# A helical minibinder against a DMP19 domain protein

The target is a DNA mimic protein DMP19 C-terminal domain-containing protein from an Armatimonadota bacterium: MSGDDGKVVFNTGEIYERGLSDPTSLSSDERLLYLVQEIEVYSMMEGWHGFFRSPVRMPYYNEMKTGLEMINANASLAVLTAYEREVTGLGFAMTSDGIDDMVSSDVFGDLDPPCDYTDDWSRHSDEIWELVRGYLAKKDIILRLHFSANA

The starting design is a 68-residue minibinder: MKKKKYKRYLRKRINKKNLRKIFDKLYDKFMKIAEILGFYDPDEVPEFMEKIESRFEKYLAYIFNYEE

The two are predicted to dock like this:
């Protein structure tokens, strides 16, 4: 069988840029790939609270959890579950508005040091990329790491 | 609307003294991901980092240099 004959190719950078522009333009598999990239990048700027308080990203939270489960990224799924338990344990909904209310509340307070879910996620992120590639390969989708300039 | 607590949190998280360390950390992470996936072009991650740094520059102006 020829290499990529008849196969779909996912380019990570092209998908990432489409996700940044409009996540609704992505398929579920493409959105998972976008979100696992964006959580690494954006959380360095605003942490997980900033990542999930987005009305554009948060609607895909359950889809992201389902996607991580489907690829068997159980360690990463456990980090998401711990975050959700923290948000709901403080009395806020796991929605963009709920998280926005949380970070504006008195219970959020002066965090020192910052929340470290970013570090917990980063310890498992290499595993995610291997699992995503394996999952996509089972669907005859070739994953290529390519951060294109726009064209 | 109660964004003062959130900005204070972000300032603790993003330190101007640590900005280079943040970018180096992201660079190292994506270089490792590139190695895992069998990445061929060594310039792809540096070009990606330029886009990330541009996004961060706009946001950092908001966090540290208030609109007058």
């Amino acid at each position: 069988m020829s290499g990529d004959d008849g196969k779909v190719v996912f380019n990570t950078g092209e998908i990432y840029e489409r996700g940044l522009s409009d996540p609704t333009s992505l398929s579920s598999d493409e959105r998972l790939l976008y979100l696992v990239q964006e959580i690494e990048v954006y959380s360095m700027m605003e942490g997980w609270h900033g990542f999930f308080r987005s009305p554009v990203r948060m609607p895909y939270y359950n889809e992201m959890k389902t996607g991580l489960e489907m690829i068997n990224a159980n360690a990463s799924l456990a980090v998401l579950t711990a975050y959700e338990r923290e948000v709901t344990g403080l009395g806020f909904a796991m929605t963009s508005d709920g998280i926005d209310d949380m970070v504006s509340s008195d219970v959020f307070g002066d965090l020192d040091p910052p929340c470290d879910y970013t570090d917990d996620w980063s310890r498992h992120s290499d595993e995610i990329w291997e699992l995503v590639r394996g999952y996509l390969a089972k669907k005859d989708i070739i994953l290529r790491l390519h951060f294109s300039a726009n064209a | 609307m109660k964004k003062k607590k959130y900005k204070r949190y972000l300032r603790k998280r993003i330190n101007k003294k640590n900005l280079r360390k943040i970018f180096d950390k992201l660079y190292d992470k994506f270089m490792k991901i590139a190695e895992i996936l069998g990445f061929y072009d060594p310039d792809e991650v540096p070009e990606f980092m330029e886009k990330i740094e541009s996004r961060f520059e706009k946001y950092l102006a908001y966090i540290f240099n208030y609109e007058e």

The site centers on a helical stretch of the target where hydrophobic Val41, Met44 and Met45 lie between acidic Glu40 and Glu46. The binder's first helix passes over target Glu46, its second runs from Met44 toward Trp129 and Arg133, and its third reaches Tyr16 and Phe147. All structures and binding effects described here are computed and would need to be confirmed by experiment. Each mutant is made from and compared with the current lead, initially the starting design.

## Contacts along the three helices

I36S, in the second helix, is predicted to bind worse. Binder Ile36 rests against target Asp126 and Glu130, and its backbone hydrogen-bonds to Arg133. Serine only grazes Glu130, suggesting that side-chain bulk is useful even against an acidic surface.

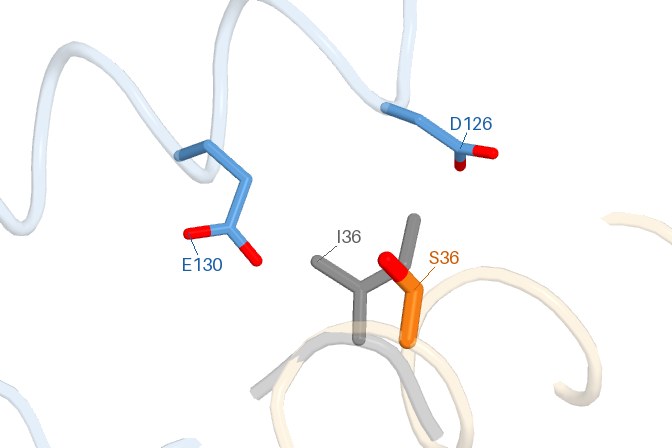
I36S beside target Asp126 and Glu130, with the old side chain in gray, the new one in orange and target residues in blue. Only one of the repeated predictions is pictured each time, with dashes for its possible hydrogen bonds; a bond that most other predictions lack is treated as absent in the text.

R13Y+Y59I, spanning the first and third helices, is disfavored by the calculation. Binder position 13 trades a hydrogen bond to the backbone of target Ser43 for packing against Gly47. Binder Ile59 still meets target Met45 and Glu46 but cannot hydrogen-bond to the latter as tyrosine does. This pair alone cannot show which change is responsible.

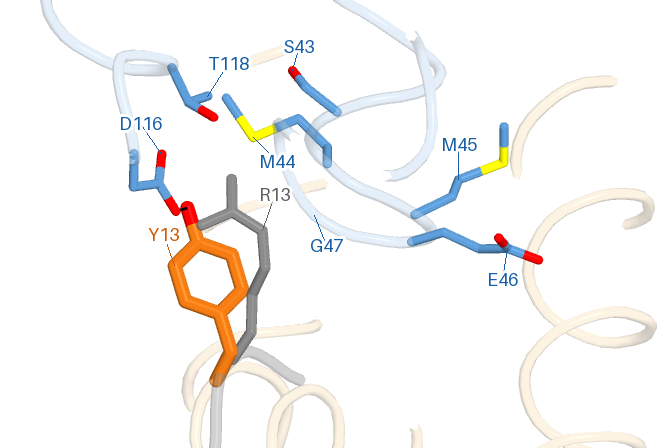
R13Y with target Ser43 through Gly47, Asp116 and Thr118.

F48I, in the third helix, is predicted to diminish binding greatly. Binder Phe48 lies against the rings of target Tyr16 and Phe147, which a shorter, branched side chain probably matches poorly. The mutant cannot be placed reliably on the target, so its contacts are unknown.

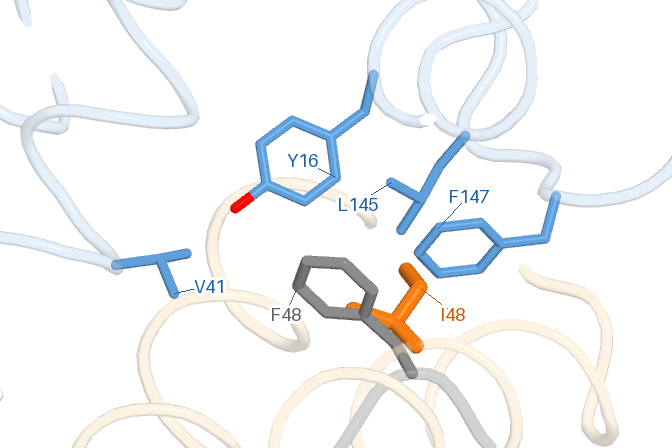
F48I among target Tyr16, Val41, Leu145 and Phe147.

K2S, at the start of the first helix, leaves predicted binding about the same and is not kept. Binder Lys2 has no consistent partner here, and serine merely brushes target Ser104 and Ser105. Other contacts shift with little net effect, including loss of the salt bridge from binder Lys5 to target Asp106.

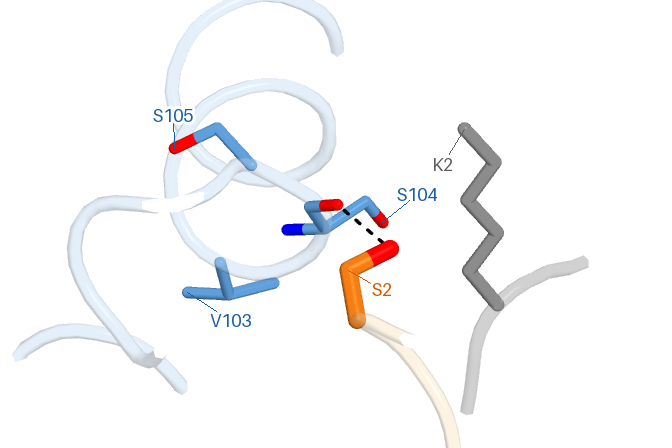
K2S near target Val103, Ser104 and Ser105, with the old binder superimposed on the new pose.

F30S, in the second helix, gives a poorer predicted binder. Binder Phe30 covers target Val41, whereas serine makes only glancing contact with Leu145. New packing elsewhere apparently fails to make up for removing a large hydrophobic group from the middle of the interface.

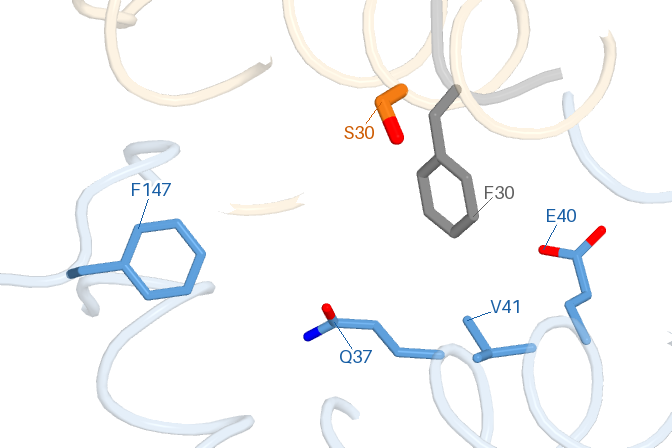
F30S with target Gln37, Glu40, Val41 and Phe147.

## The first helix and the surface around target Glu46

The calculation disfavors I14R. Binder Ile14 sits lightly against target Met44 and Met45, and arginine adds a hydrogen bond to the Met45 backbone. That bond may not repay the cost of bringing a charge next to two methionines. Binder Glu44 also loses its packing against target Phe147.

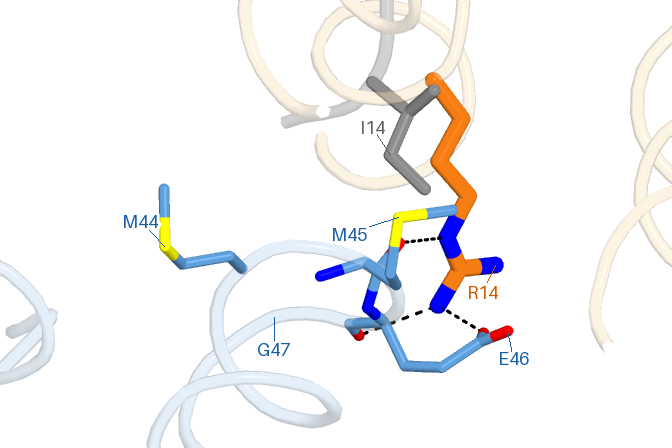
I14R beside target Met44 through Gly47.

L10Q is predicted to bind far worse. Binder Leu10 packs against target Glu46, and with glutamine no dependable arrangement of the complex emerges. Glutamate has nonpolar carbons beneath its charged tip, and covering them with leucine may help seat the first helix.

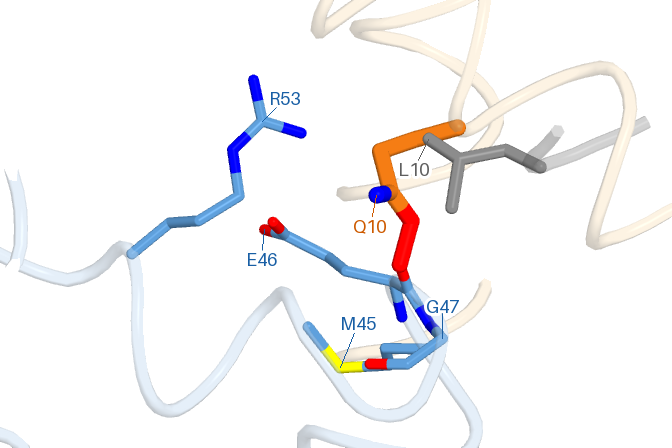
L10Q near target Met45, Glu46, Gly47 and Arg53.

With Y9Q, predicted binding diminishes. Binder Tyr9 leans on target Phe108 and Pro114, while glutamine meets Leu111 instead. The broad aromatic face probably suits this nonpolar patch better than a flexible amide does.

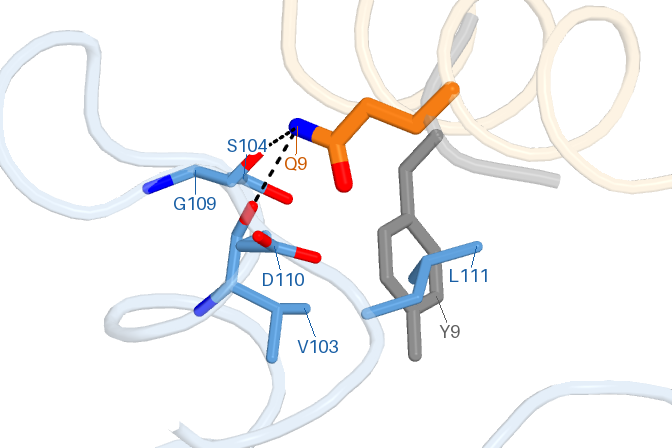
Y9Q with target Val103, Ser104 and Gly109 through Leu111, the old binder overlaid on the new pose.

Y6F+E47K, in the first and third helices, is predicted to boost binding and becomes the current lead. Without its hydroxyl, binder position 6 gives up hydrogen bonds to target Glu46 and the Gly50 backbone, but it stays against Arg53 and Val103 and now packs with Gly50 and Phe108. Binder Lys47, like the glutamate it replaces, hardly reaches the target. Better nonpolar packing or a more positive charge facing an acidic target could account for the gain, but the two substitutions are not tested separately.

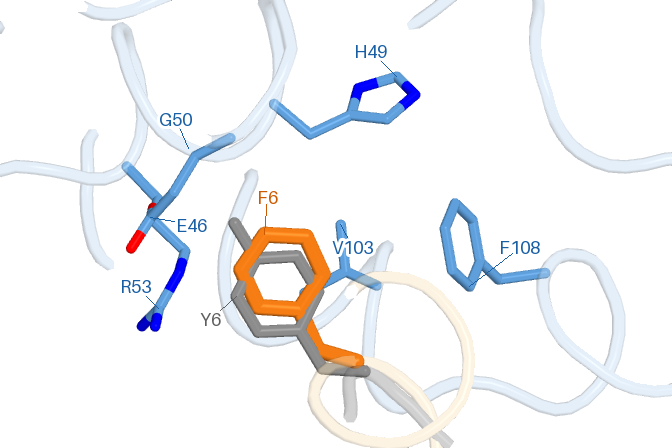
Y6F among target Glu46, His49, Gly50, Arg53, Val103 and Phe108.

## Binder position 13 and the third helix

R13Y+E44R is strongly disfavored by the calculation. In the current lead, binder Arg13 hydrogen-bonds to the backbone of target Ser43 and forms a salt bridge with Asp116. Binder Glu44 hydrogen-bonds to target His146 and the Phe147 backbone, probably as an acceptor, a role that an arginine side chain cannot fill. The mutant's placement is too uncertain to show what replaces these contacts.

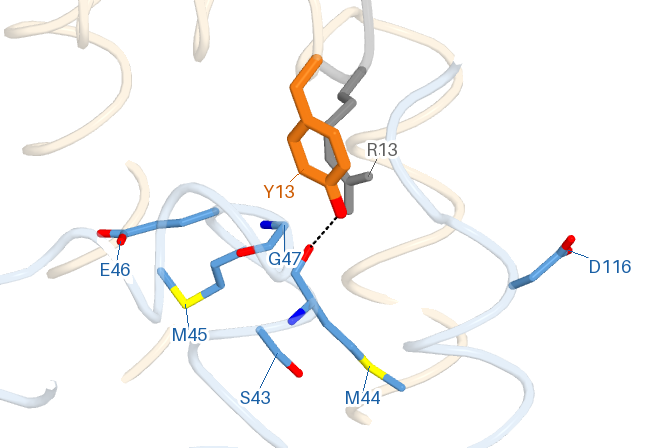
R13Y alongside target Ser43 through Gly47 and Asp116.

R13N+F48Y is a much poorer predicted binder. Binder Asn13 loses the arginine's contacts and only skims target Glu46. Binder Tyr48 keeps target Tyr16 and Phe147 as neighbors and gains a hydrogen bond to Gln37, but leaves Val41. Either the shorter side chain or the more polar ring could be costly.

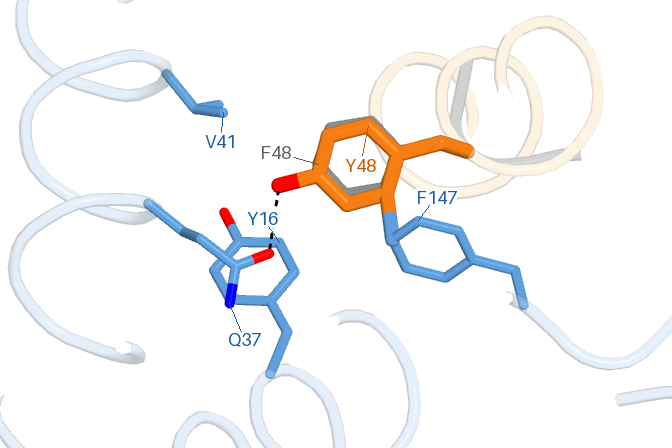
F48Y with target Tyr16, Gln37, Val41 and Phe147.

Y59I on its own is predicted to bind worse. Isoleucine packs against target Tyr42, Met45 and Glu46, but the hydrogen bond from binder Tyr59 to target Glu46 disappears. The tyrosine's reach and hydroxyl seem to be worth more than the added nonpolar contact.

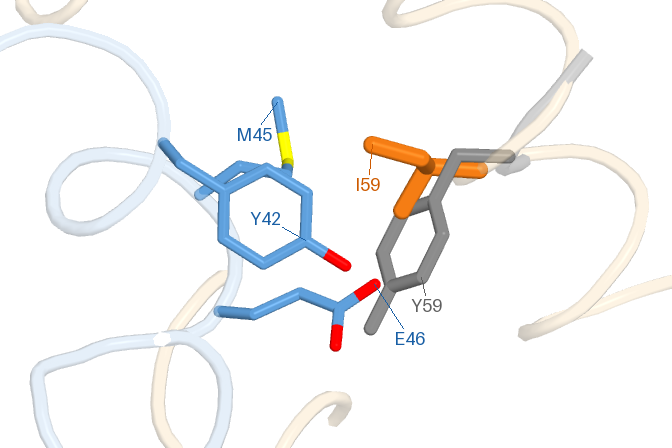
Y59I beside target Tyr42, Met45 and Glu46.

R13Y on its own is favored by the calculation and joins Y6F+E47K in the current lead. Binder Tyr13 gives up the salt bridge to target Asp116, lies along Met44 through Gly47, and hydrogen-bonds to the backbone of Met44 in place of Ser43. Nearby, binder Tyr9 gains hydrogen bonds to the backbones of target Glu46 and Gly50. This closer fit plausibly outweighs the lost ion pair. The result also points to Y59I and E44R as the liabilities in the earlier pairs containing R13Y.

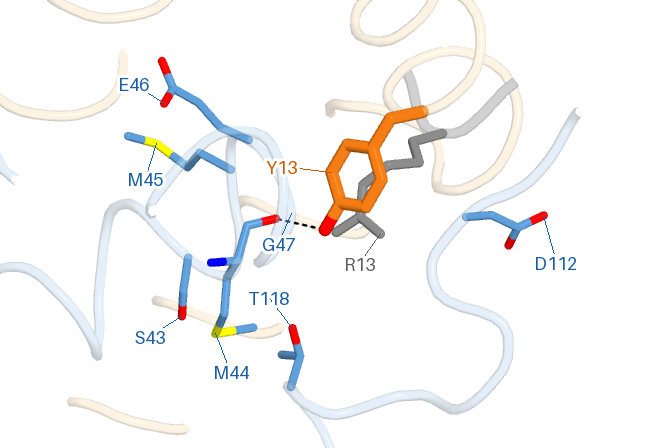
R13Y with target Ser43 through Gly47, Asp112 and Thr118.

## The acidic rim and the hydrophobic flanks

K17R, in the first helix, makes no appreciable difference to predicted binding and is not carried forward. The salt bridge from binder position 17 moves from target Asp116 to Asp119, suggesting that either positive side chain can find a partner on this acidic rim.

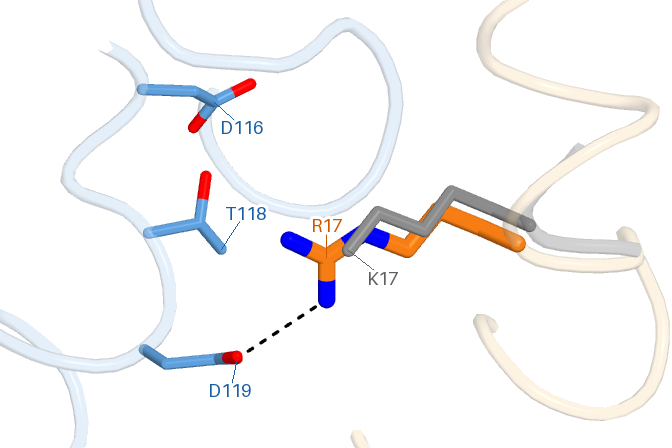
K17R near target Asp116, Thr118 and Asp119.

L37Y, in the second helix, is predicted to diminish binding sharply. Binder Leu37 fits against target Trp129, Arg133 and Leu143, and tyrosine exchanges the Leu143 contact for one with Glu130. Farther away, binder Tyr9 loses its hold on target Gly50. The larger ring may fit poorly enough to shift the whole binder.

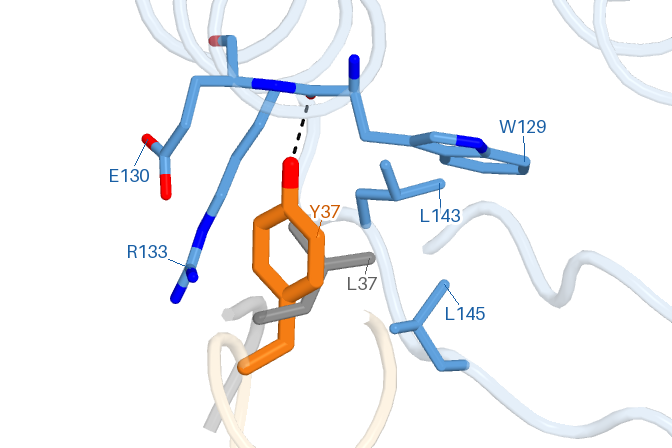
L37Y among target Trp129, Glu130, Arg133, Leu143 and Leu145.

F6L+K17E, both in the first helix, yields a far poorer predicted binder. Binder Leu6 retains contact with target Arg53, but binder Glu17 loses the salt bridge to target Asp116 and finds no stable partner. Packing by binder Leu10 and Tyr13 also recedes. Repulsion from the acidic rim is a plausible cause, although the loss of the ring at position 6 may contribute.

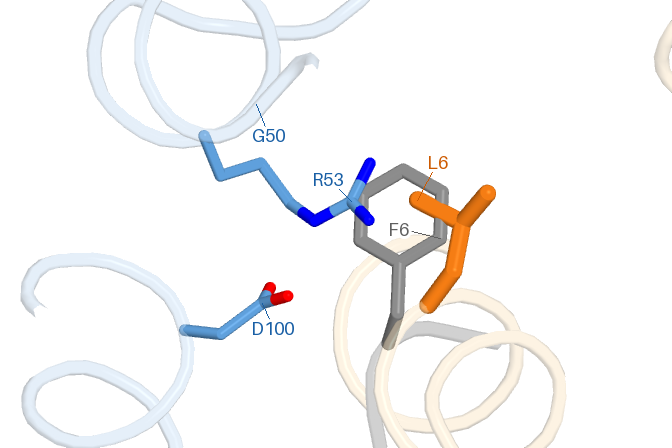
F6L beside target Gly50, Arg53 and Asp100.

K17R+V45I is predicted to bind about as well as the current lead, which stays in place. Binder Arg17 again pairs with target Asp119. In the third helix, binder Val45 scarcely reaches target Leu145, while isoleucine settles against Phe147. Contacts lost by binder Ile36 and Leu37 may offset that addition.

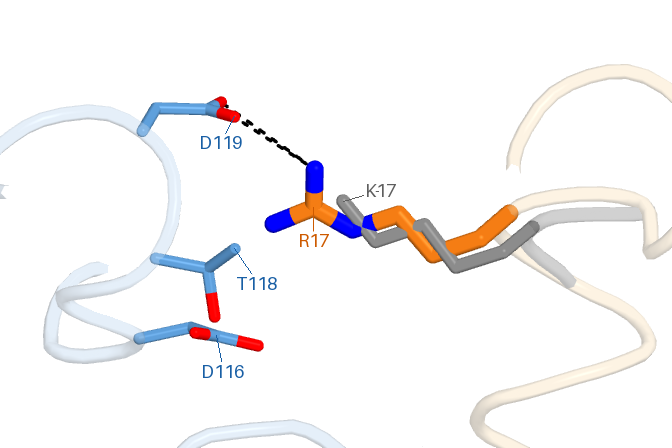
K17R with target Asp116, Thr118 and Asp119.

## The aromatic patch at target Tyr16 and Phe147

F48L is disfavored by the calculation. In the current lead, binder Phe48 spans target Tyr16, Val41 and Phe147, whereas leucine keeps only Phe147. Together with F48I, this suggests that hydrophobicity alone is insufficient and that the patch needs the size and flat shape of a ring.

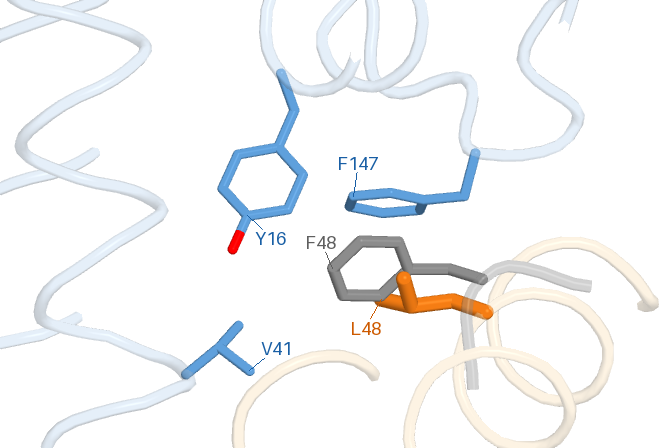
F48L among target Tyr16, Val41 and Phe147.

K17R+F48L is predicted to bind far worse. As in the single mutants, binder Arg17 switches to target Asp119, and binder Leu48 loses target Tyr16 and Val41. Binder Phe39 and Phe56 also lose packing against target Leu145 and Glu46, respectively. The contacts do not clearly explain why the pair costs more than F48L alone.

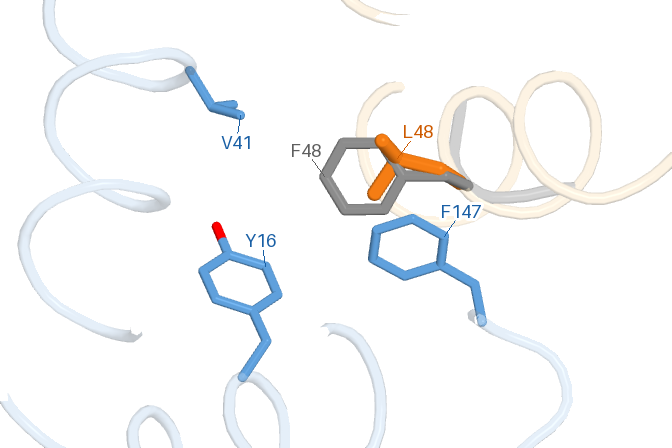
F48L shown with target Tyr16, Val41 and Phe147.

## The interface as a whole

The best design overall carries Y6F+R13Y+E47K and is predicted to bind far better than the starting design: MKKKKFKRYLRKYINKKNLRKIFDKLYDKFMKIAEILGFYDPDEVPKFMEKIESRFEKYLAYIFNYEE

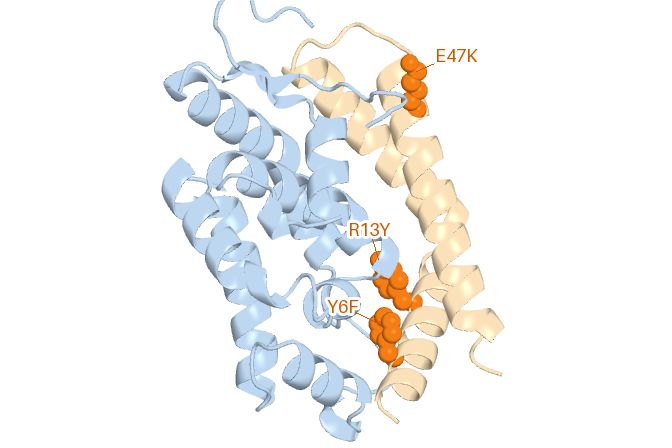
The whole complex, with the target in pale blue, the binder in pale orange and the side chains of Y6F+R13Y+E47K as orange spheres.

The predictions favor a binder that covers the target's central helix and its flanks with closely fitting nonpolar side chains. On the first helix, this means Leu10 against target Glu46, with Tyr9 and Tyr13 combining ring packing with hydrogen bonds to the target backbone. On the second, it means Phe30 over target Val41, Ile36 against target Asp126 and Glu130, and Leu37 beside target Trp129 and Leu143. On the third, Phe48 is preferred at target Tyr16 and Phe147, and Tyr59 near target Glu46.

At the edges, the calculations support keeping binder Glu44 as a hydrogen-bond partner for target His146, and probably a positive charge at binder position 17 facing the acidic rim. Binder Phe6 and Lys47 are favored as a pair. The predictions argue against replacing packing residues with serine or glutamine, putting arginine at binder position 14, enlarging binder Leu37 to tyrosine or making position 48 aliphatic. They also caution that a substitution that is neutral alone may not stay neutral in combination.